# Mutating a minibinder against a Bacillota DUF4143 protein

The target is a DUF4143 domain-containing protein from Bacillota, or possibly one domain of it: MIQALSEDPVIESLNIRERTVLKRWILSEIQGRMLEDIVLLETMMRWPGPGKEVFVLQFALGEFDMVIFDPEKLECEVFEIKHSQVRTREQARHLLDPENRRKTEFRYGPITRKTVLYRGETCEEDGIRYQNVEEYLMQAG

The starting design was this 63-residue minibinder: SPSSDRRALIILWNMFSDVSEELVNDPDDESSRRKEEELDQLARRASRVIRRLKRQVRERRRQ

Predicted complex (target, then binder):
């Protein structure tokens, strides 16, 4: 796949700097998707069967990368998953959107925690938990 | 086993990230093709593990 992209005629027409930028973007997308899959699978394995529900919640514009819904307590936790070591306000954009909150809480009850899983140090800022994703994954099991 | 697959996936993700960084930092030498081949192999291995885990999750939720 990655090697085949280097042989694509459009890619071959690019200069070396342009190819480097494109490869970085493609690799970043693959890394991000792998991380999302890993986190979702680990979380689903943590709550097998009829316990908590784990899913991606899509809106008209954007999504929560993961929602954990507790049908017994009628409450939920919402997550963004980022392949980044650096914390930015952009990462929490969808978690802080009032319309996303309203739609989510209507269906799944109160949001009890908002988390950005990323590759940096664990901390909390502006009501958002920024949690190191490798630490999150190591606690699964 | 599910436990070993989960650990293998984390390891594969870390290896993929390391090789990707090496490729970006040295984009114009002949070893770049070898690194791209390695990344393809790591991605394929990870995809197989992911599909196997997804099937296991579906089977458990149907029970």

Nothing here was measured: the structures were predicted, and each outcome came from comparing computed interfaces.

Trial 1. The first mutation was F16Y, in the binder's first helix, where the phenylalanine lay against the target's I2, L27, I30, Q31 and M34. Relative to the starting design, which served as the incumbent until something beat it, F16Y was predicted to bind about the same. The tyrosine kept I30, Q31 and M34 but let go of I2 and L27. This mostly hydrophobic patch apparently tolerated a hydroxyl without rewarding it, and F16 stayed.

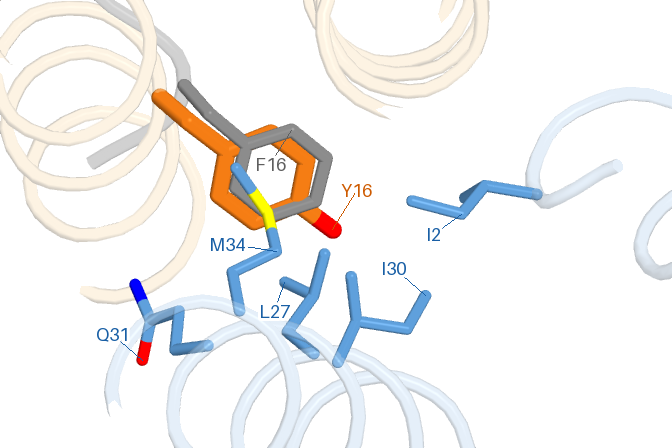
F16Y with the target's I2, L27, I30, Q31 and M34; in the close-ups, the old side chain is gray, the new one orange and the target's residues blue. Here and below, any dashes link polar atoms that lie close in one sampled model; the discussion ignores those that don't recur across predictions.

Trial 2. R6D reversed a charge near the start of the first helix, where the arginine formed a salt bridge with the target's E42. In the prediction, it seemed to hurt binding. The variant could not be placed reliably on the target, so its contacts were unknown. Aspartate would remove the salt bridge and put a negative charge near a glutamate, a likely reason for the loss.

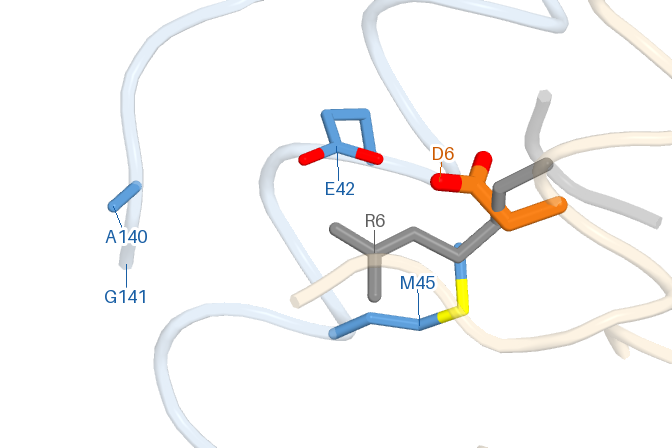
R6D with the target's E42, M45, A140 and G141.

Trial 3. S47N changed a serine in the second helix that had no consistent contact with the target. Of the two designs, neither was predicted to be the better binder. The asparagine found no lasting partner either, although the binder's D40 lost a hydrogen bond to the backbone of the target's M1. Exchanging small polar residues away from the contact surface probably mattered little, and the serine was kept.

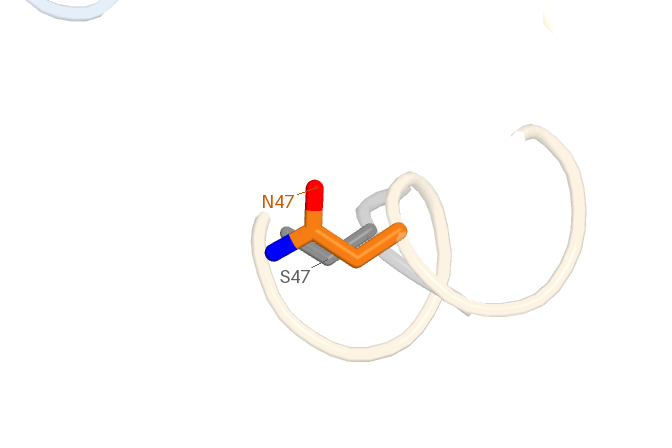
S47N, with no target residue close enough to be drawn.

Trial 4. L9M replaced a first-helix leucine that rested against the target's I38. In the modelled complex, the variant performed on par with the incumbent. Methionine held on to I38 and also reached the target's L41. Its greater flexibility may have offset the extra reach, and the mutation was not carried forward.

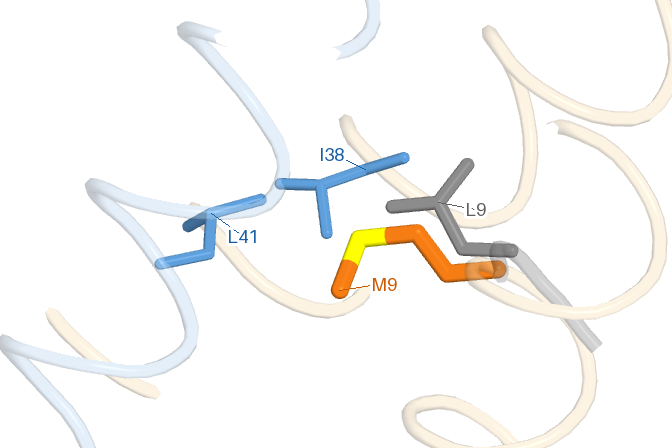
L9M with the target's I38 and L41.

Trial 5. L39H altered a second-helix leucine that touched the target's I2 and L27. The variant was predicted to be a far weaker binder than the incumbent, and no dependable bound structure emerged. Histidine's polar ring was probably a poor match for these aliphatic neighbors, which offer no side-chain hydrogen bonds to repay the cost of leaving water.

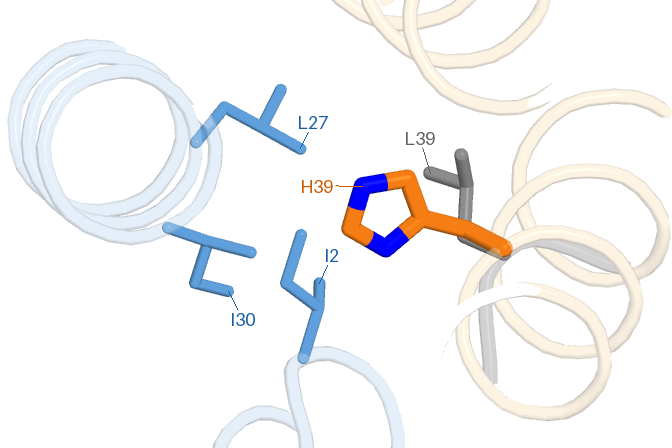
L39H with the target's I2, L27 and I30.

Trial 6. F16L put an aliphatic side chain in place of the binder's ring that spanned the target's I2, L27, I30, Q31 and M34. The computed bond with the target was weaker than in the incumbent, and the binding arrangement was uncertain. Since leucine is hydrophobic too, the likely problem was size and shape: it could not cover as much of the patch as a flat ring.

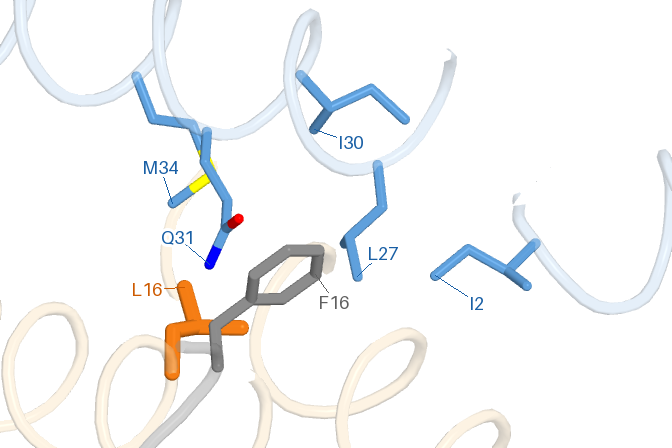
F16L with the target's I2, L27, I30, Q31 and M34.

Trial 7. I10M changed a first-helix isoleucine that met L137, near the target's C-terminus. Relative to the incumbent, its predicted binding was about the same. Methionine touched the same leucine, suggesting that either hydrophobic side chain could do this modest job. I10 remained.

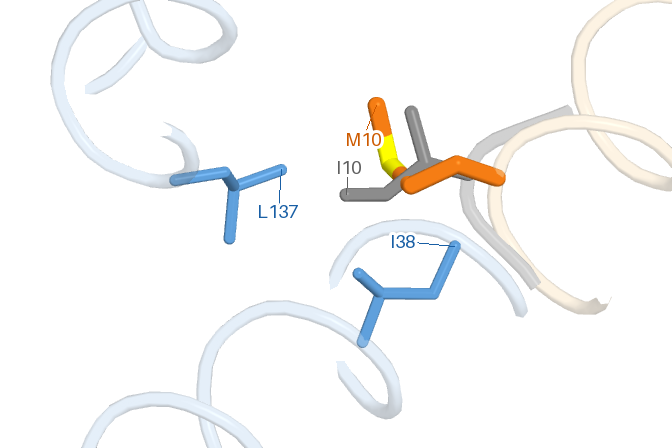
I10M with the target's I38 and L137.

Trial 8. L39M swapped the binder's leucine beside the target's I2 and L27 for a longer, unbranched side chain. The modelling suggested that it hurt binding, and it gave no trustworthy placement to inspect. Methionine preserves hydrophobicity, so the site probably depended on leucine's compact, forked shape as well.

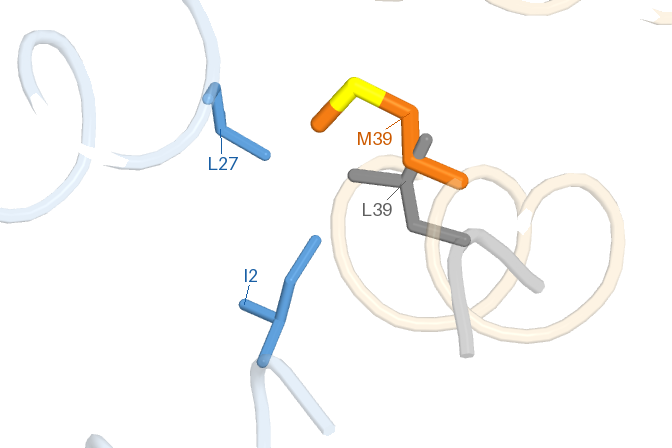
L39M with the target's I2 and L27.

Trial 9. F16W enlarged the binder's ring lying over the target's I2, L27, I30, Q31 and M34. Of the two, the incumbent was the better predicted binder. The variant's position on the target was unresolved, but the indole may have been too bulky. With leucine also worse and tyrosine tolerated, the site seemed sized for a six-membered aromatic ring.

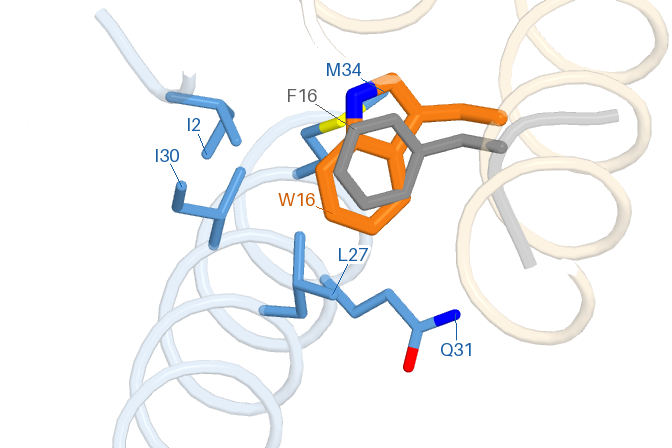
F16W with the target's I2, L27, I30, Q31 and M34.

Trial 10. W13Y changed a first-helix tryptophan surrounded by the target's M34, L35, I38, H83, R119 and E134. Against the target, the variant was predicted to perform far better, and it became the incumbent. Tyrosine kept M34, L35, I38 and H83, added Q31 and formed a hydrogen bond to H83. It gave up R119 and E134, while the binder's I10 drew away from the target's L137. The smaller ring probably suited the hydrophobic part of the site while bringing a polar group to the histidine.

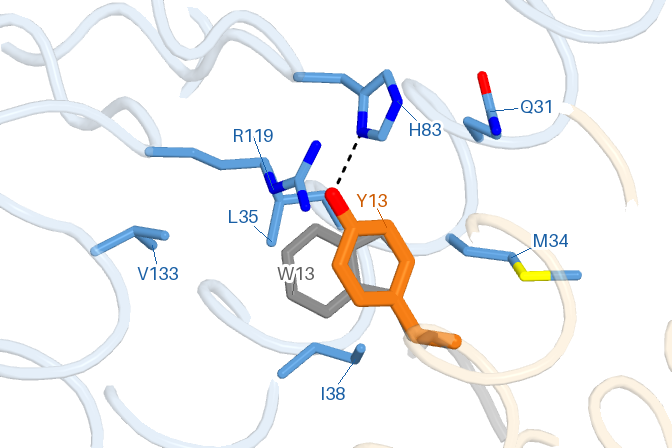
W13Y with the target's Q31, M34, L35, I38, H83, R119 and V133.

Trial 11. L39I, made on the W13Y design, moved the branch point of a binder leucine that now touched only the target's I2. The variant was a weaker predicted binder than the incumbent. Isoleucine contacted the target's L27 instead, the binder's F16 and D40 also lost their packing against I2, and Y13 no longer leaned on the target's H83. Gains elsewhere, including a hydrogen bond from the binder's S17 to the target's Q31, did not compensate. Even leucine's isomer seemed to disturb the fit around I2.

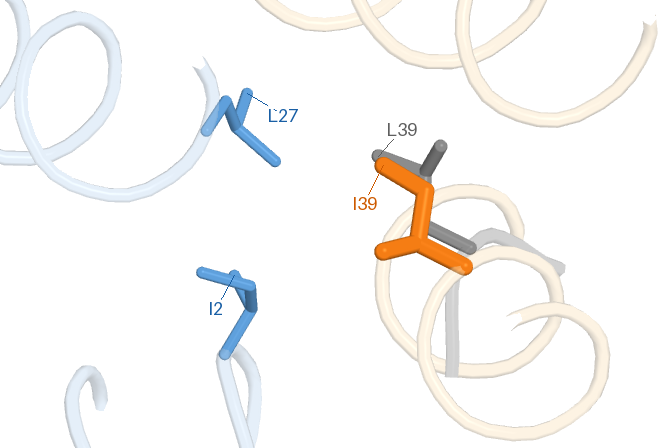
L39I with the target's I2 and L27.

Trial 12. E36F/E37Q removed two negative charges from the second helix. E36 had touched the target's I2, hydrogen-bonded to S6 and formed a salt bridge with K23, while E37 only grazed Q3. The variant's modelled bond with the target was weaker than the incumbent's. F36 lay against I2 and S6 without either polar interaction, and Q37 had no persistent partner. The binder's D40 also lost its hydrogen bonds to the backbone of the target's I2 and Q3. The loss of this polar network probably outweighed a new salt bridge from the binder's E21 to the target's R24, though neither mutation was tested alone.

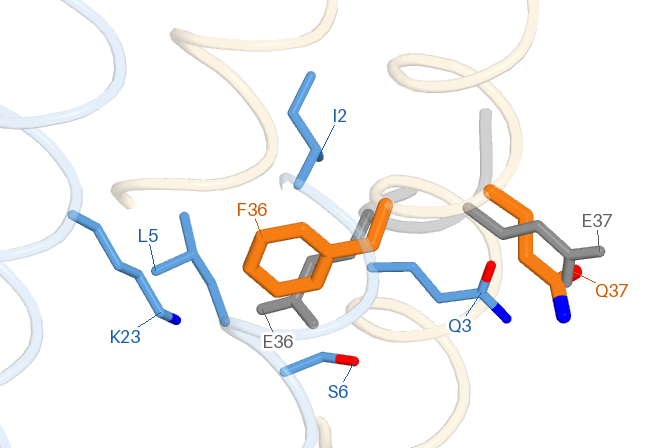
E36F/E37Q with the target's I2, Q3, L5, S6 and K23.

Trial 13. F16Y/E37Q changed the binder's ring over the target's I2, L27, I30, Q31 and M34, along with the glutamate that brushed Q3. Relative to the incumbent, the pair was expected to bind worse. Y16 lost I2, and Q37 settled against Q3. The binder's Y13 lost the target's Q31, while I10 regained L137. F16Y had been neutral before W13Y, so the cost could have come from E37Q, from having tyrosines a turn apart, or from both.

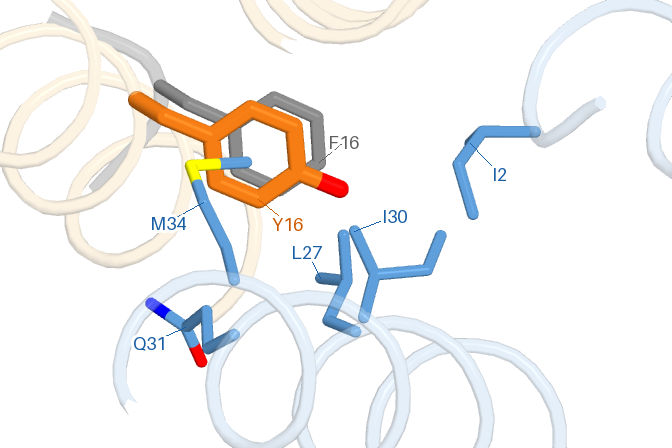
F16Y with the target's I2, L27, I30, Q31 and M34.

Trial 14. F16L/D40P combined a change to the binder's phenylalanine, on the patch around the target's I30, with one in the second helix. There, D40 had hydrogen-bonded to the backbone of the target's M1, I2 and Q3. The pair seemed to hurt predicted binding severely, leaving no credible bound arrangement. F16L had already been unfavorable alone. Proline probably added to the damage, since it cannot make those hydrogen bonds and tends to disrupt a helix.

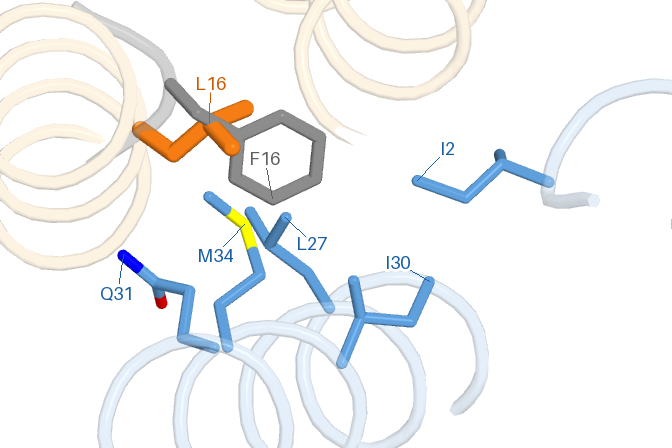
F16L with the target's I2, L27, I30, Q31 and M34.

Trial 15. I10M was tried on the W13Y design, where the binder's isoleucine only skimmed the target's I38 and L137. Neither the variant nor the incumbent came out ahead in predicted binding. Methionine made fuller contact with both residues, but the closer packing brought no evident benefit, and I10 again stayed.

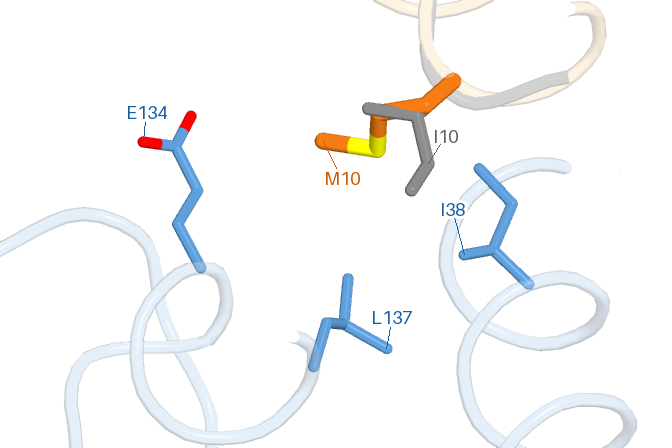
I10M with the target's I38, E134 and L137.

Trial 16. L9T/F16Y changed two first-helix residues: the leucine against the target's I38 and the phenylalanine across I2, L27, I30, Q31 and M34. The variant performed worse than the incumbent in the prediction. T9 still touched I38, but Y16 lost I2 and L27, and the binder's D40 also eased off I2. Contacts gained by the binder's I10 and S17 did not make up the difference. Threonine's smaller hydrophobic surface and lower helix propensity may have contributed, as may the looser hold on I2, but the two mutations' effects could not be separated.

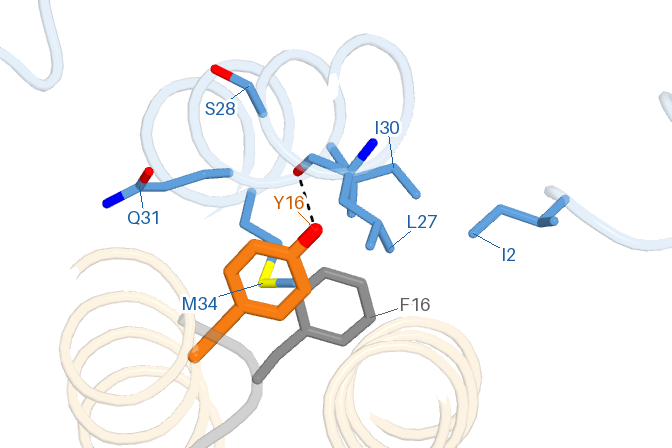
F16Y with the target's I2, L27, S28, I30, Q31 and M34.

Trial 17. L23Y replaced a leucine late in the binder's first helix that only just reached the target's L27. The variant was a stronger predicted binder and became the incumbent, carrying W13Y/L23Y. Tyrosine lay against both L27 and the target's K23. The binder's E36 lost its salt bridge to that lysine and gained contact with the target's Q3. The larger ring probably filled underused space, where it could cover the leucine and the hydrocarbon stem of the lysine.

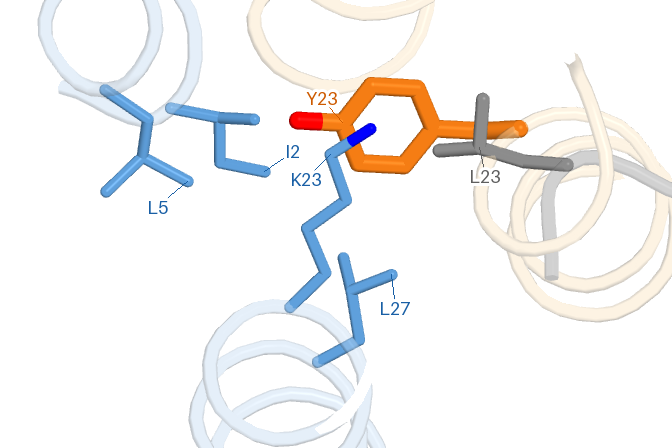
L23Y with the target's I2, L5, K23 and L27.

Trial 18. N14H/S17N changed two polar residues in the first helix. N14 had marginal contact with the target's E134, and S17 with its Q31 and H83. The variant's computed bond with the target was stronger than the incumbent's, and both mutations were kept. H14 hydrogen-bonded to E134, and N17 to Q31. The larger side chains plausibly closed gaps to these partners, though neither could be credited on its own.

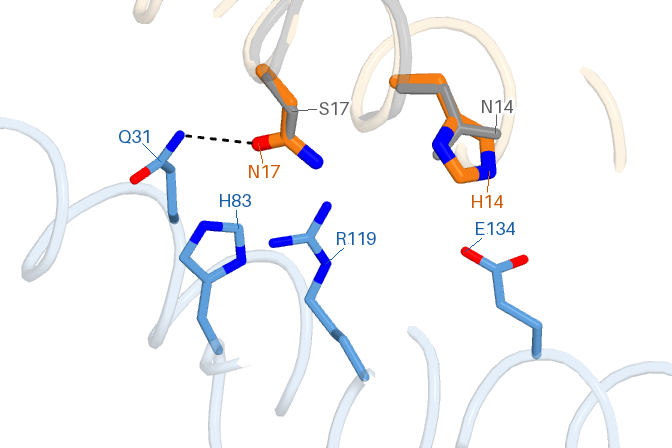
N14H/S17N with the target's Q31, H83, R119 and E134.

The best design overall carried W13Y/N14H/S17N/L23Y and was predicted to bind far better than the start, with a confidently modelled interface.

Its sequence was: SPSSDRRALIILYHMFNDVSEEYVNDPDDESSRRKEEELDQLARRASRVIRRLKRQVRERRRQ

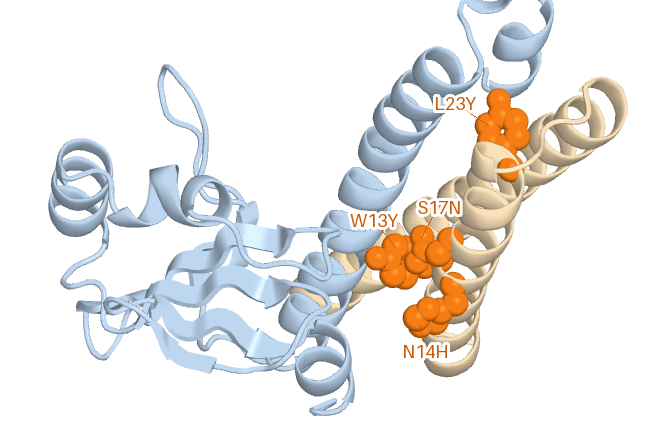
The whole final complex, with the target in pale blue, the binder in pale orange and the side chains that differ from the start as orange spheres.

For this target, the predictions favor a closely fitted hydrophobic core. Binder position 13 did best with tyrosine, which covered the target's M34, L35 and I38 and hydrogen-bonded to H83. Around the target's I2 and L27, they favor phenylalanine at binder position 16, leucine at 39 and tyrosine at 23. Binder positions 9 and 10 accepted methionine without gain. The binder's I50, L53 and V57 lay along the target's surface from D37 to M45, but were never varied.

Around that core, the predictions favor polar side chains that reach a partner. Arginine at binder position 6 paired with the target's E42, and histidine at 14 and asparagine at 17, tested together, met its E134 and Q31. The binder's E36 and D40 hydrogen-bonded to the target's S6 and N-terminal backbone, respectively, and look worth keeping, though both were changed only alongside other mutations.

The predictions argue against a negative charge at binder position 6, leucine or tryptophan at 16, and histidine, methionine or isoleucine at 39. Tyrosine at 16 never helped, and the pairs that put phenylalanine at 36 or proline at 40 fared worse. Bulk and extra contacts alone were poor guides: the favored side chains seemed to be those that matched both the shape and the polarity of their site.